# Tuning a Nanobody Against an ABM Domain-Containing Protein

The surface covered by this nanobody lay across the strands and neighbouring helices of an ABM domain-containing protein from an Acidobacteriota bacterium. The strands offered exposed backbone and hydrophobic side chains, while the helical part was rich in charged residues.

Target sequence: MTAVIALVWMFDVRPDMTHDFERFYGADGDWTALSRRSRSFLGSSFLKDIASSSRYLLVEYWGEMVVYEKHVASFEKAIEALQRERDRFVLRMDAVGVFNALDTPDRKGPTWSRRGG

Starting nanobody sequence: QVQLVESGGGSVQAGGSLRLSCAASGSIFRILTMGWFRQAPGKEREGVAALERGSRRKYYADSVKGRFTVSLDNAKNTVYLQMNSLKPEDTALYYCAAHPRVDRRPLDPSEYDYWGQGTQVTVSA

Predicted structure:
Amino acid sequence: MTAVIALVWMFDVRPDMTHDFERFYGADGDWTALSRRSRSFLGSSFLKDIASSSRYLLVEYWGEMVVYEKHVASFEKAIEALQRERDRFVLRMDAVGVFNALDTPDRKGPTWSRRGG
Amino acid sequence: QVQLVESGGGSVQAGGSLRLSCAASGSIFRILTMGWFRQAPGKEREGVAALERGSRRKYYADSVKGRFTVSLDNAKNTVYLQMNSLKPEDTALYYCAAHPRVDRRPLDPSEYDYWGQGTQVTVSA
Repeated sequence: MTAVIALVWMFDVRPDMTHDFERFYGADGDWTALSRRSRSFLGSSFLKDIASSSRYLLVEYWGEMVVYEKHVASFEKAIEALQRERDRFVLRMDAVGVFNALDTPDRKGPTWSRRGG
Repeated sequence: QVQLVESGGGSVQAGGSLRLSCAASGSIFRILTMGWFRQAPGKEREGVAALERGSRRKYYADSVKGRFTVSLDNAKNTVYLQMNSLKPEDTALYYCAAHPRVDRRPLDPSEYDYWGQGTQVTVSA
């Protein structure tokens, strides 16, 4: 089985900068635009905690970990600049881990519907 | 699992220099911050320097500013500590450490999840 991988981060964001943070990782944001430079980038789920308006989860889906690593190396300076920009919005972040994205019977959402459709 | 292996320790006379290396392996994705810590006999472990891998932001204890430099070779997953103008009070066991977070306390040892075994630095008068 060829597994899609999921890269997961969690963020605590400055309450007065959530709009800028959401734009940065959103569909039209600079981070997302850079990830789209790779054909191995398969999309993302960008999630806001219902119980906390300043806490977020980002899941990026990639075809292979080695391709993600090469992407990061190829765009090292651009990624560094983007991460410095992101630091302005973020109080804390956690690189939660890398996961195999297992098949599920029914996975629906705005991103899946819009991109598959 | 993250593994950290230090090297480069040794003995040197005051005023001398040493360069420590810390090679990281395993789950590199979970390494966002790397730090150097030291512990002299009878003292608490203290933060010396730290580096955020993504932004390359660096942090230093006041006692080492201007004398020590932390750097990263991202291709080798190796962080370095260049120690110049060494003093007898720099004598300690030096540890490399890492954790998967970026927060406001990069020199606090309680924030770090992964630790190397340490390398001894001895500075004689």

Each design was made from the best so far, called the working design, and compared with it. All structures and binding effects were computed, and would need confirming by experiment.

## The target's strand edge and charged helix

The first design combined His99Gly and Pro100Asn in the binder's CDR3 loop. His99 had no lasting contact with the target, whereas Pro100 rested against target Ala95 and shared a backbone hydrogen bond with it. The pair was predicted to be beneficial and became the working design. Asn100 kept the bond but not the packing, and Gly99 made no stable contact. In CDR1, Leu32 gained packing against target Asp94, while Arg30 lost its hydrogen bond to target Ala95. The loop may have settled more easily against the strand, but neither mutation could be credited alone.

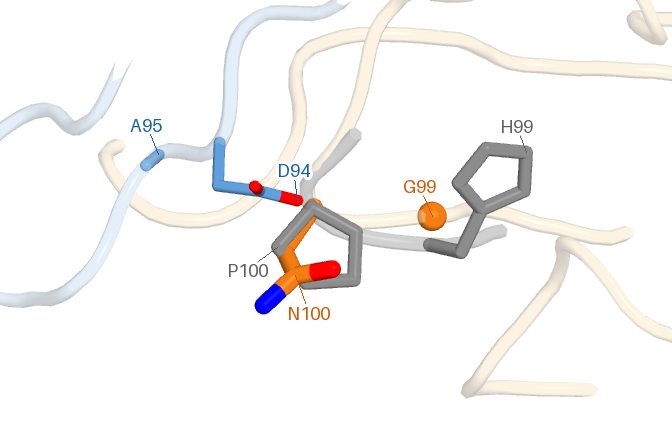
His99Gly and Pro100Asn with target Asp94 and Ala95, with old side chains in gray, new ones in orange and target residues in blue. These views use one predicted model apiece and draw its polar contacts as dashes; the description keeps to bonds found in a majority of the models.

In CDR2, Arg56Tyr replaced an arginine that formed a salt bridge with target Glu76 and lay against Glu80. This was predicted to be strongly deleterious. The nanobody could not be placed reliably on the target, perhaps because a neutral ring could not complement the acidic patch.

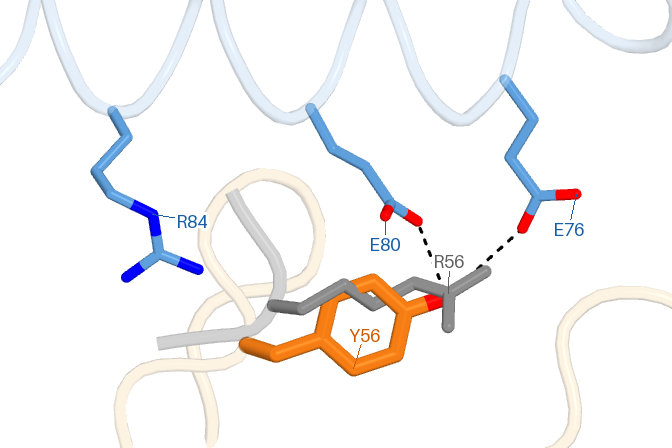
Arg56Tyr with target Glu76, Glu80 and Arg84.

Asn100Thr altered the CDR3 residue whose backbone paired with target Ala95. The predicted effect was deleterious. The backbone bond survived and binder Arg30 gained contacts along target Ala95 to Gly97, but binder Phe29 lost its packing against Ala95. Branched threonine may have shifted the loops, although these mixed changes gave no clear explanation.

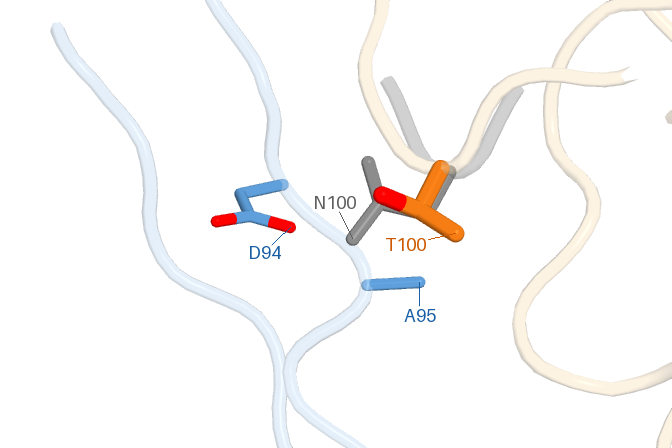
Asn100Thr beside target Asp94 and Ala95.

Asn100Glu put a longer, acidic side chain at the same position opposite target Ala95. It was predicted to be strongly deleterious, and no dependable model of the complex emerged. Repulsion from nearby target Asp94 was a plausible cause.

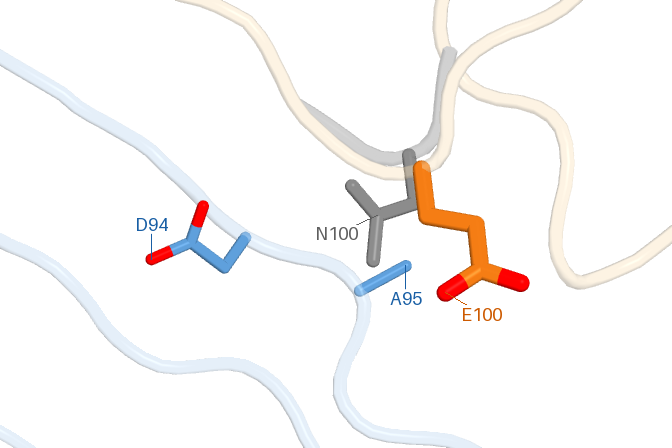
Asn100Glu with target Asp94 and Ala95.

Ser55Tyr changed a CDR2 serine that made backbone hydrogen bonds to target Gln83 and Arg84 and leaned on the latter. The prediction was strongly deleterious, with the binding orientation left uncertain. A large aromatic ring may not have fitted so close to the helix.

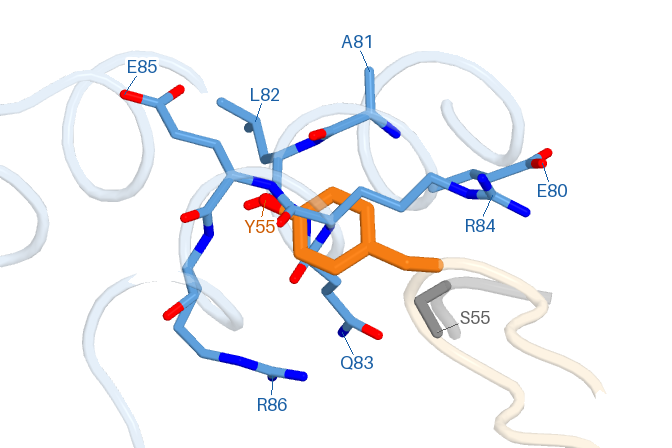
Ser55Tyr, overlaid on the earlier design's pose, with target residues Glu80 to Arg86.

Next door, Gly54Asp added a side chain where glycine only grazed target Glu80 and Gln83. This mutation was predicted to be deleterious. Asp54 packed against Gln83 and binder Arg56 gained a salt bridge to Glu80, but binder Ser55 lost its backbone bond to target Arg84. That loss may have outweighed the gains.

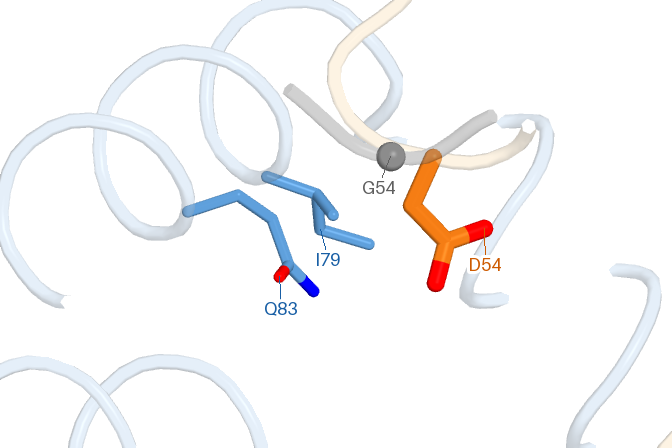
Gly54Asp near target Ile79 and Gln83.

Gly54Leu placed a larger, hydrophobic group at the same lightly contacting position. A strongly deleterious effect was predicted, and the complex had no well-defined arrangement. Leucine probably needed more room than the loop offered.

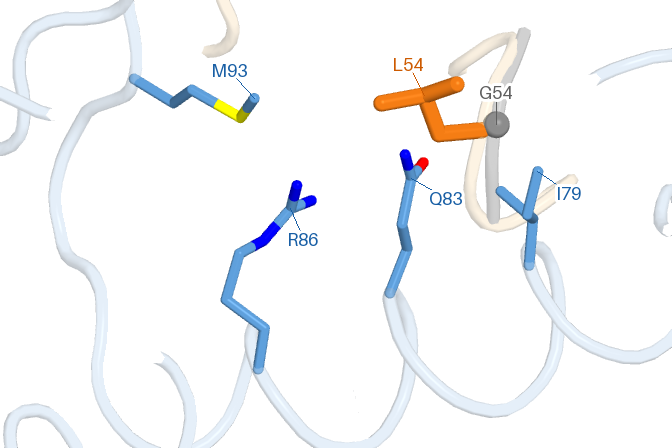
Gly54Leu, overlaid on the earlier design's pose, with target Ile79, Gln83, Arg86 and Met93.

Arg56Phe exchanged the partner of target Glu76 and Glu80 for a nonpolar ring. It was predicted to be strongly deleterious. As with tyrosine, no trustworthy placement resulted, again suggesting that the positive charge mattered.

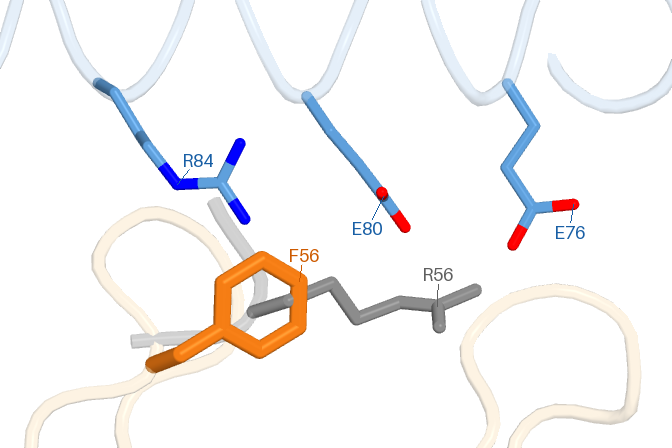
Arg56Phe with target Glu76, Glu80 and Arg84.

Arg56Lys offered the same target glutamates an amino group in place of arginine's broad guanidinium. Predicted to be beneficial, it joined the working design. Lys56 kept both the salt bridge to Glu76 and the packing against Glu80. Conserved charge probably made it acceptable, but the contacts did not explain its advantage.

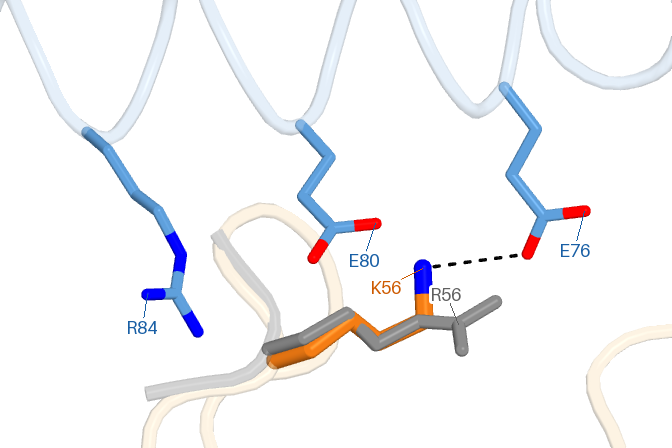
Arg56Lys with target Glu76, Glu80 and Arg84.

## The target helix around Gln83, Arg84 and Asp87

Gly54Pro put a rigid ring in place of the glycine that brushed target Glu80 and Gln83. The change was predicted to be deleterious. Pro54 packed against Gln83, but binder Ser55 lost its backbone bond to that residue. As with aspartate, a side chain here appeared to disturb its neighbour.

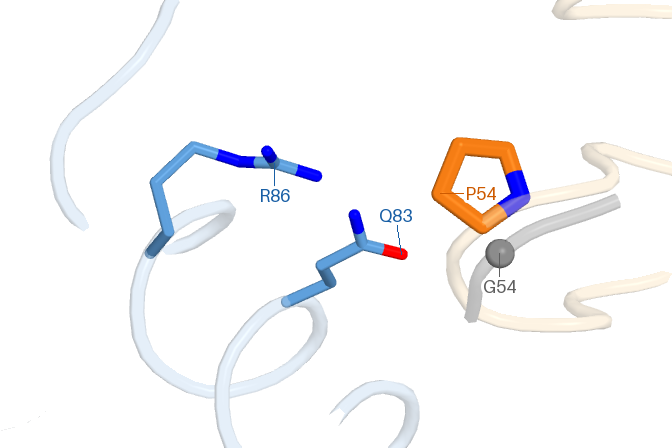
Gly54Pro near target Gln83 and Arg86.

Ser55Ile introduced a branched hydrophobic side chain where serine made backbone bonds to target Gln83 and Arg84. The predicted effect was beneficial, and the mutation was carried forward. Ile55 retained the bond to Arg84 and packed against target Gln83, Arg84 and Asp87. Binder Lys56 now met target Glu80 through a salt bridge instead of packing, and binder Asn100 gained a hydrogen bond to the backbone of target Ala95. Even polar residues have nonpolar carbon stems, and isoleucine probably covered these without the bulk of tyrosine.

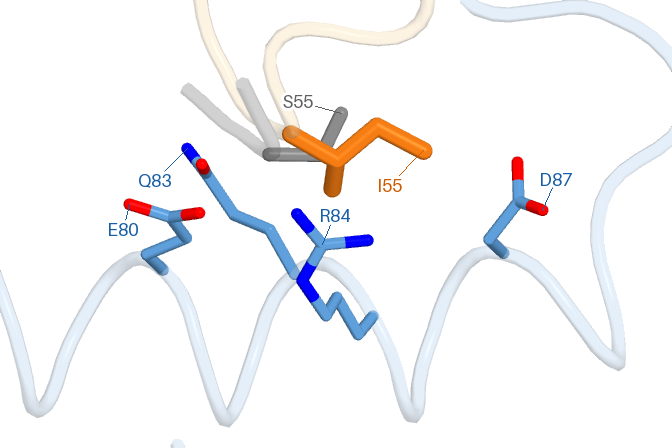
Ser55Ile with target Glu80, Gln83, Arg84 and Asp87.

Arg57Asp reversed the charge of a CDR2 residue that formed a salt bridge with target Asp87. The reversal was predicted to be strongly deleterious. Asp57 paired with target Arg84 instead, which apparently could not make up for the original bridge, possibly because acidic Asp87 remained nearby.

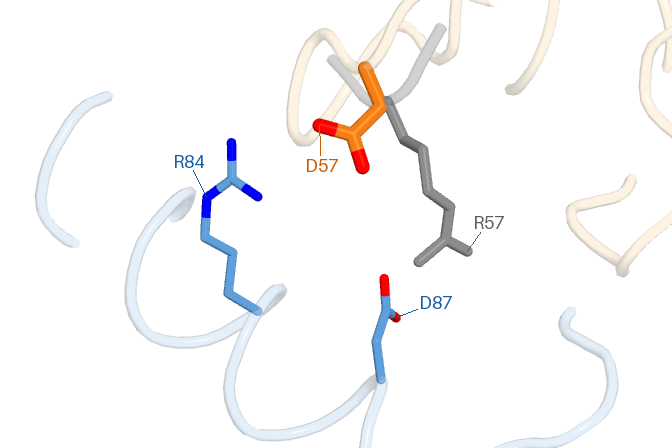
Arg57Asp with target Arg84 and Asp87.

## CDR1 on the strand and CDR2 on the helix

Arg30Lys in CDR1 was combined with Gly54Asp in CDR2. Arg30 had hydrogen-bonded to the backbone of target Val96, while Gly54 skimmed target Glu80 and Gln83. Together they were predicted to be neutral, and neither was kept. Lys30 lay against target Gly97, and Asp54 packed against Gln83 and formed a salt bridge with target Arg86. This design alone could not distinguish negligible effects from opposing ones.

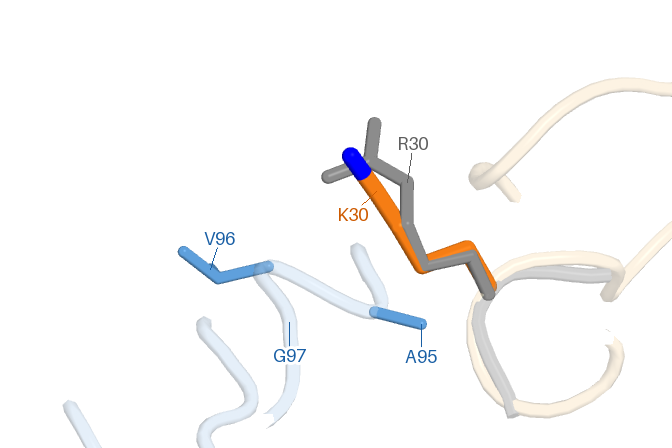
Arg30Lys beside target Ala95, Val96 and Gly97.

Lys56Pro replaced the lysine that bridged to target Glu80. The outcome was predicted to be strongly deleterious. Pro56 rested on target Arg84, while binder Ile55 lost both its packing and its backbone bond to that residue. Besides removing the charge, proline probably distorted the loop.

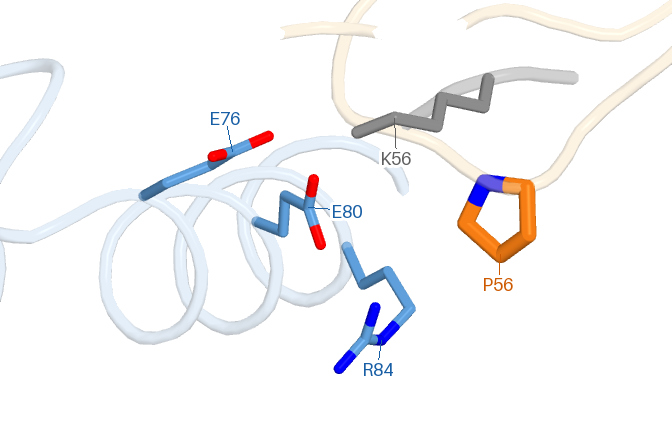
Lys56Pro with target Glu76, Glu80 and Arg84.

Gly54Tyr set an aromatic ring where glycine had scarcely reached target Glu80 and Gln83. It was predicted to be strongly deleterious. Tyr54 touched Gln83, but in CDR3, Arg101 lost its salt bridge to target Asp94. A loss in another loop suggested that the added bulk had shifted the whole nanobody.

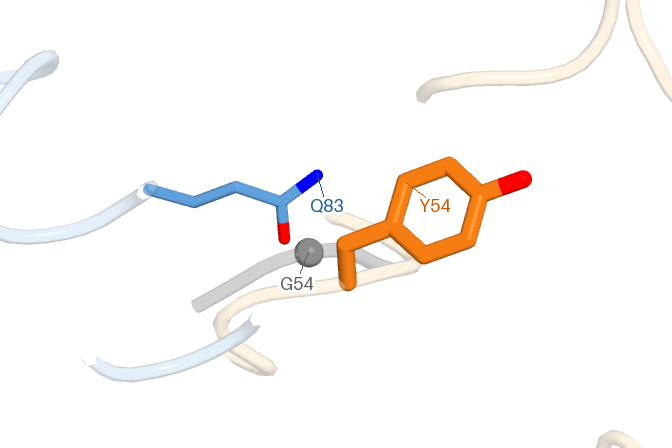
Gly54Tyr beside target Gln83.

Gly54Asp was then made alone, replacing the same glycine near target Glu80 and Gln83, now with binder Ile55 and Lys56 present. Its predicted effect was neutral, so the working design stood. Asp54 packed against Gln83 and bridged to target Arg86, while binder Arg30 lost its bond to target Val96. Aspartate had been predicted to be deleterious earlier, so its cost seemed to depend on its neighbours.

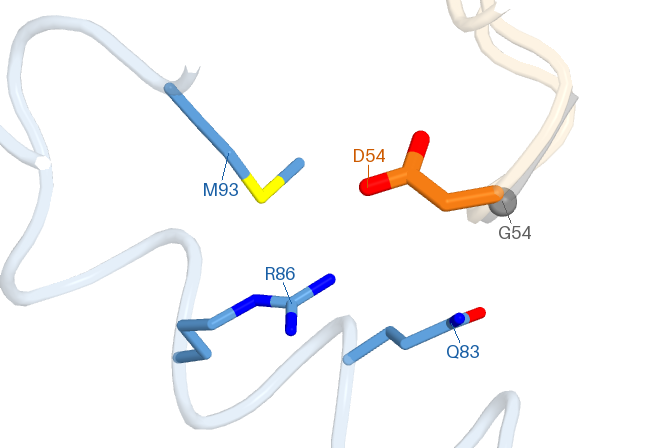
Gly54Asp with target Gln83, Arg86 and Met93.

## The whole interface

The best design carried Ser55Ile, Arg56Lys, His99Gly and Pro100Asn. Relative to the start, this combination was predicted to be strongly beneficial, and its interface was modelled with confidence.

Final nanobody sequence: QVQLVESGGGSVQAGGSLRLSCAASGSIFRILTMGWFRQAPGKEREGVAALERGIKRKYYADSVKGRFTVSLDNAKNTVYLQMNSLKPEDTALYYCAAGNRVDRRPLDPSEYDYWGQGTQVTVSA

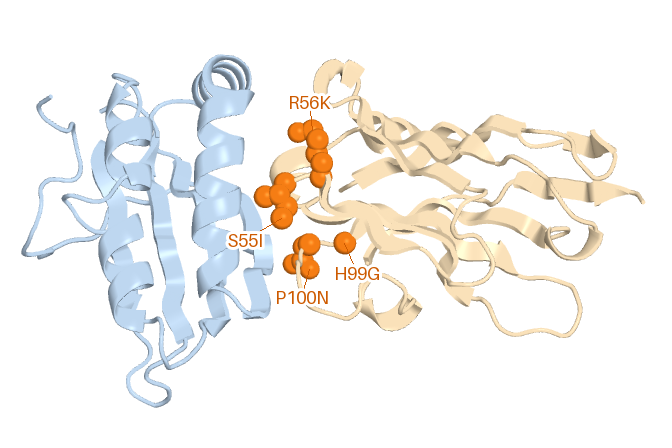
The final complex, with the target in pale blue, the binder in pale orange and the mutated side chains as orange spheres.

On the target's strands, the predictions favored backbone pairing flanked by hydrophobic packing. Binder Asn100 and Val102 paired with target Ala95 and Met93, respectively, and binder Arg101 bridged to target Asp94. Binder Phe29 covered a patch including target Leu7, Trp9, Met65 and Val98, while binder Leu32 lay over target Met93 to Ala95. Of these binder positions only 100 was varied, and there asparagine, alongside Gly99, was preferred to threonine and especially to glutamate.

Against the helix, the predictions favored a binder with glycine at 54, a moderately sized aliphatic residue such as isoleucine at 55, lysine at 56 facing the target's glutamates, and arginine at 57 facing target Asp87. They argued against bulk or proline at 54, tyrosine at 55, and loss of the positive charge at 56 or its reversal at 57.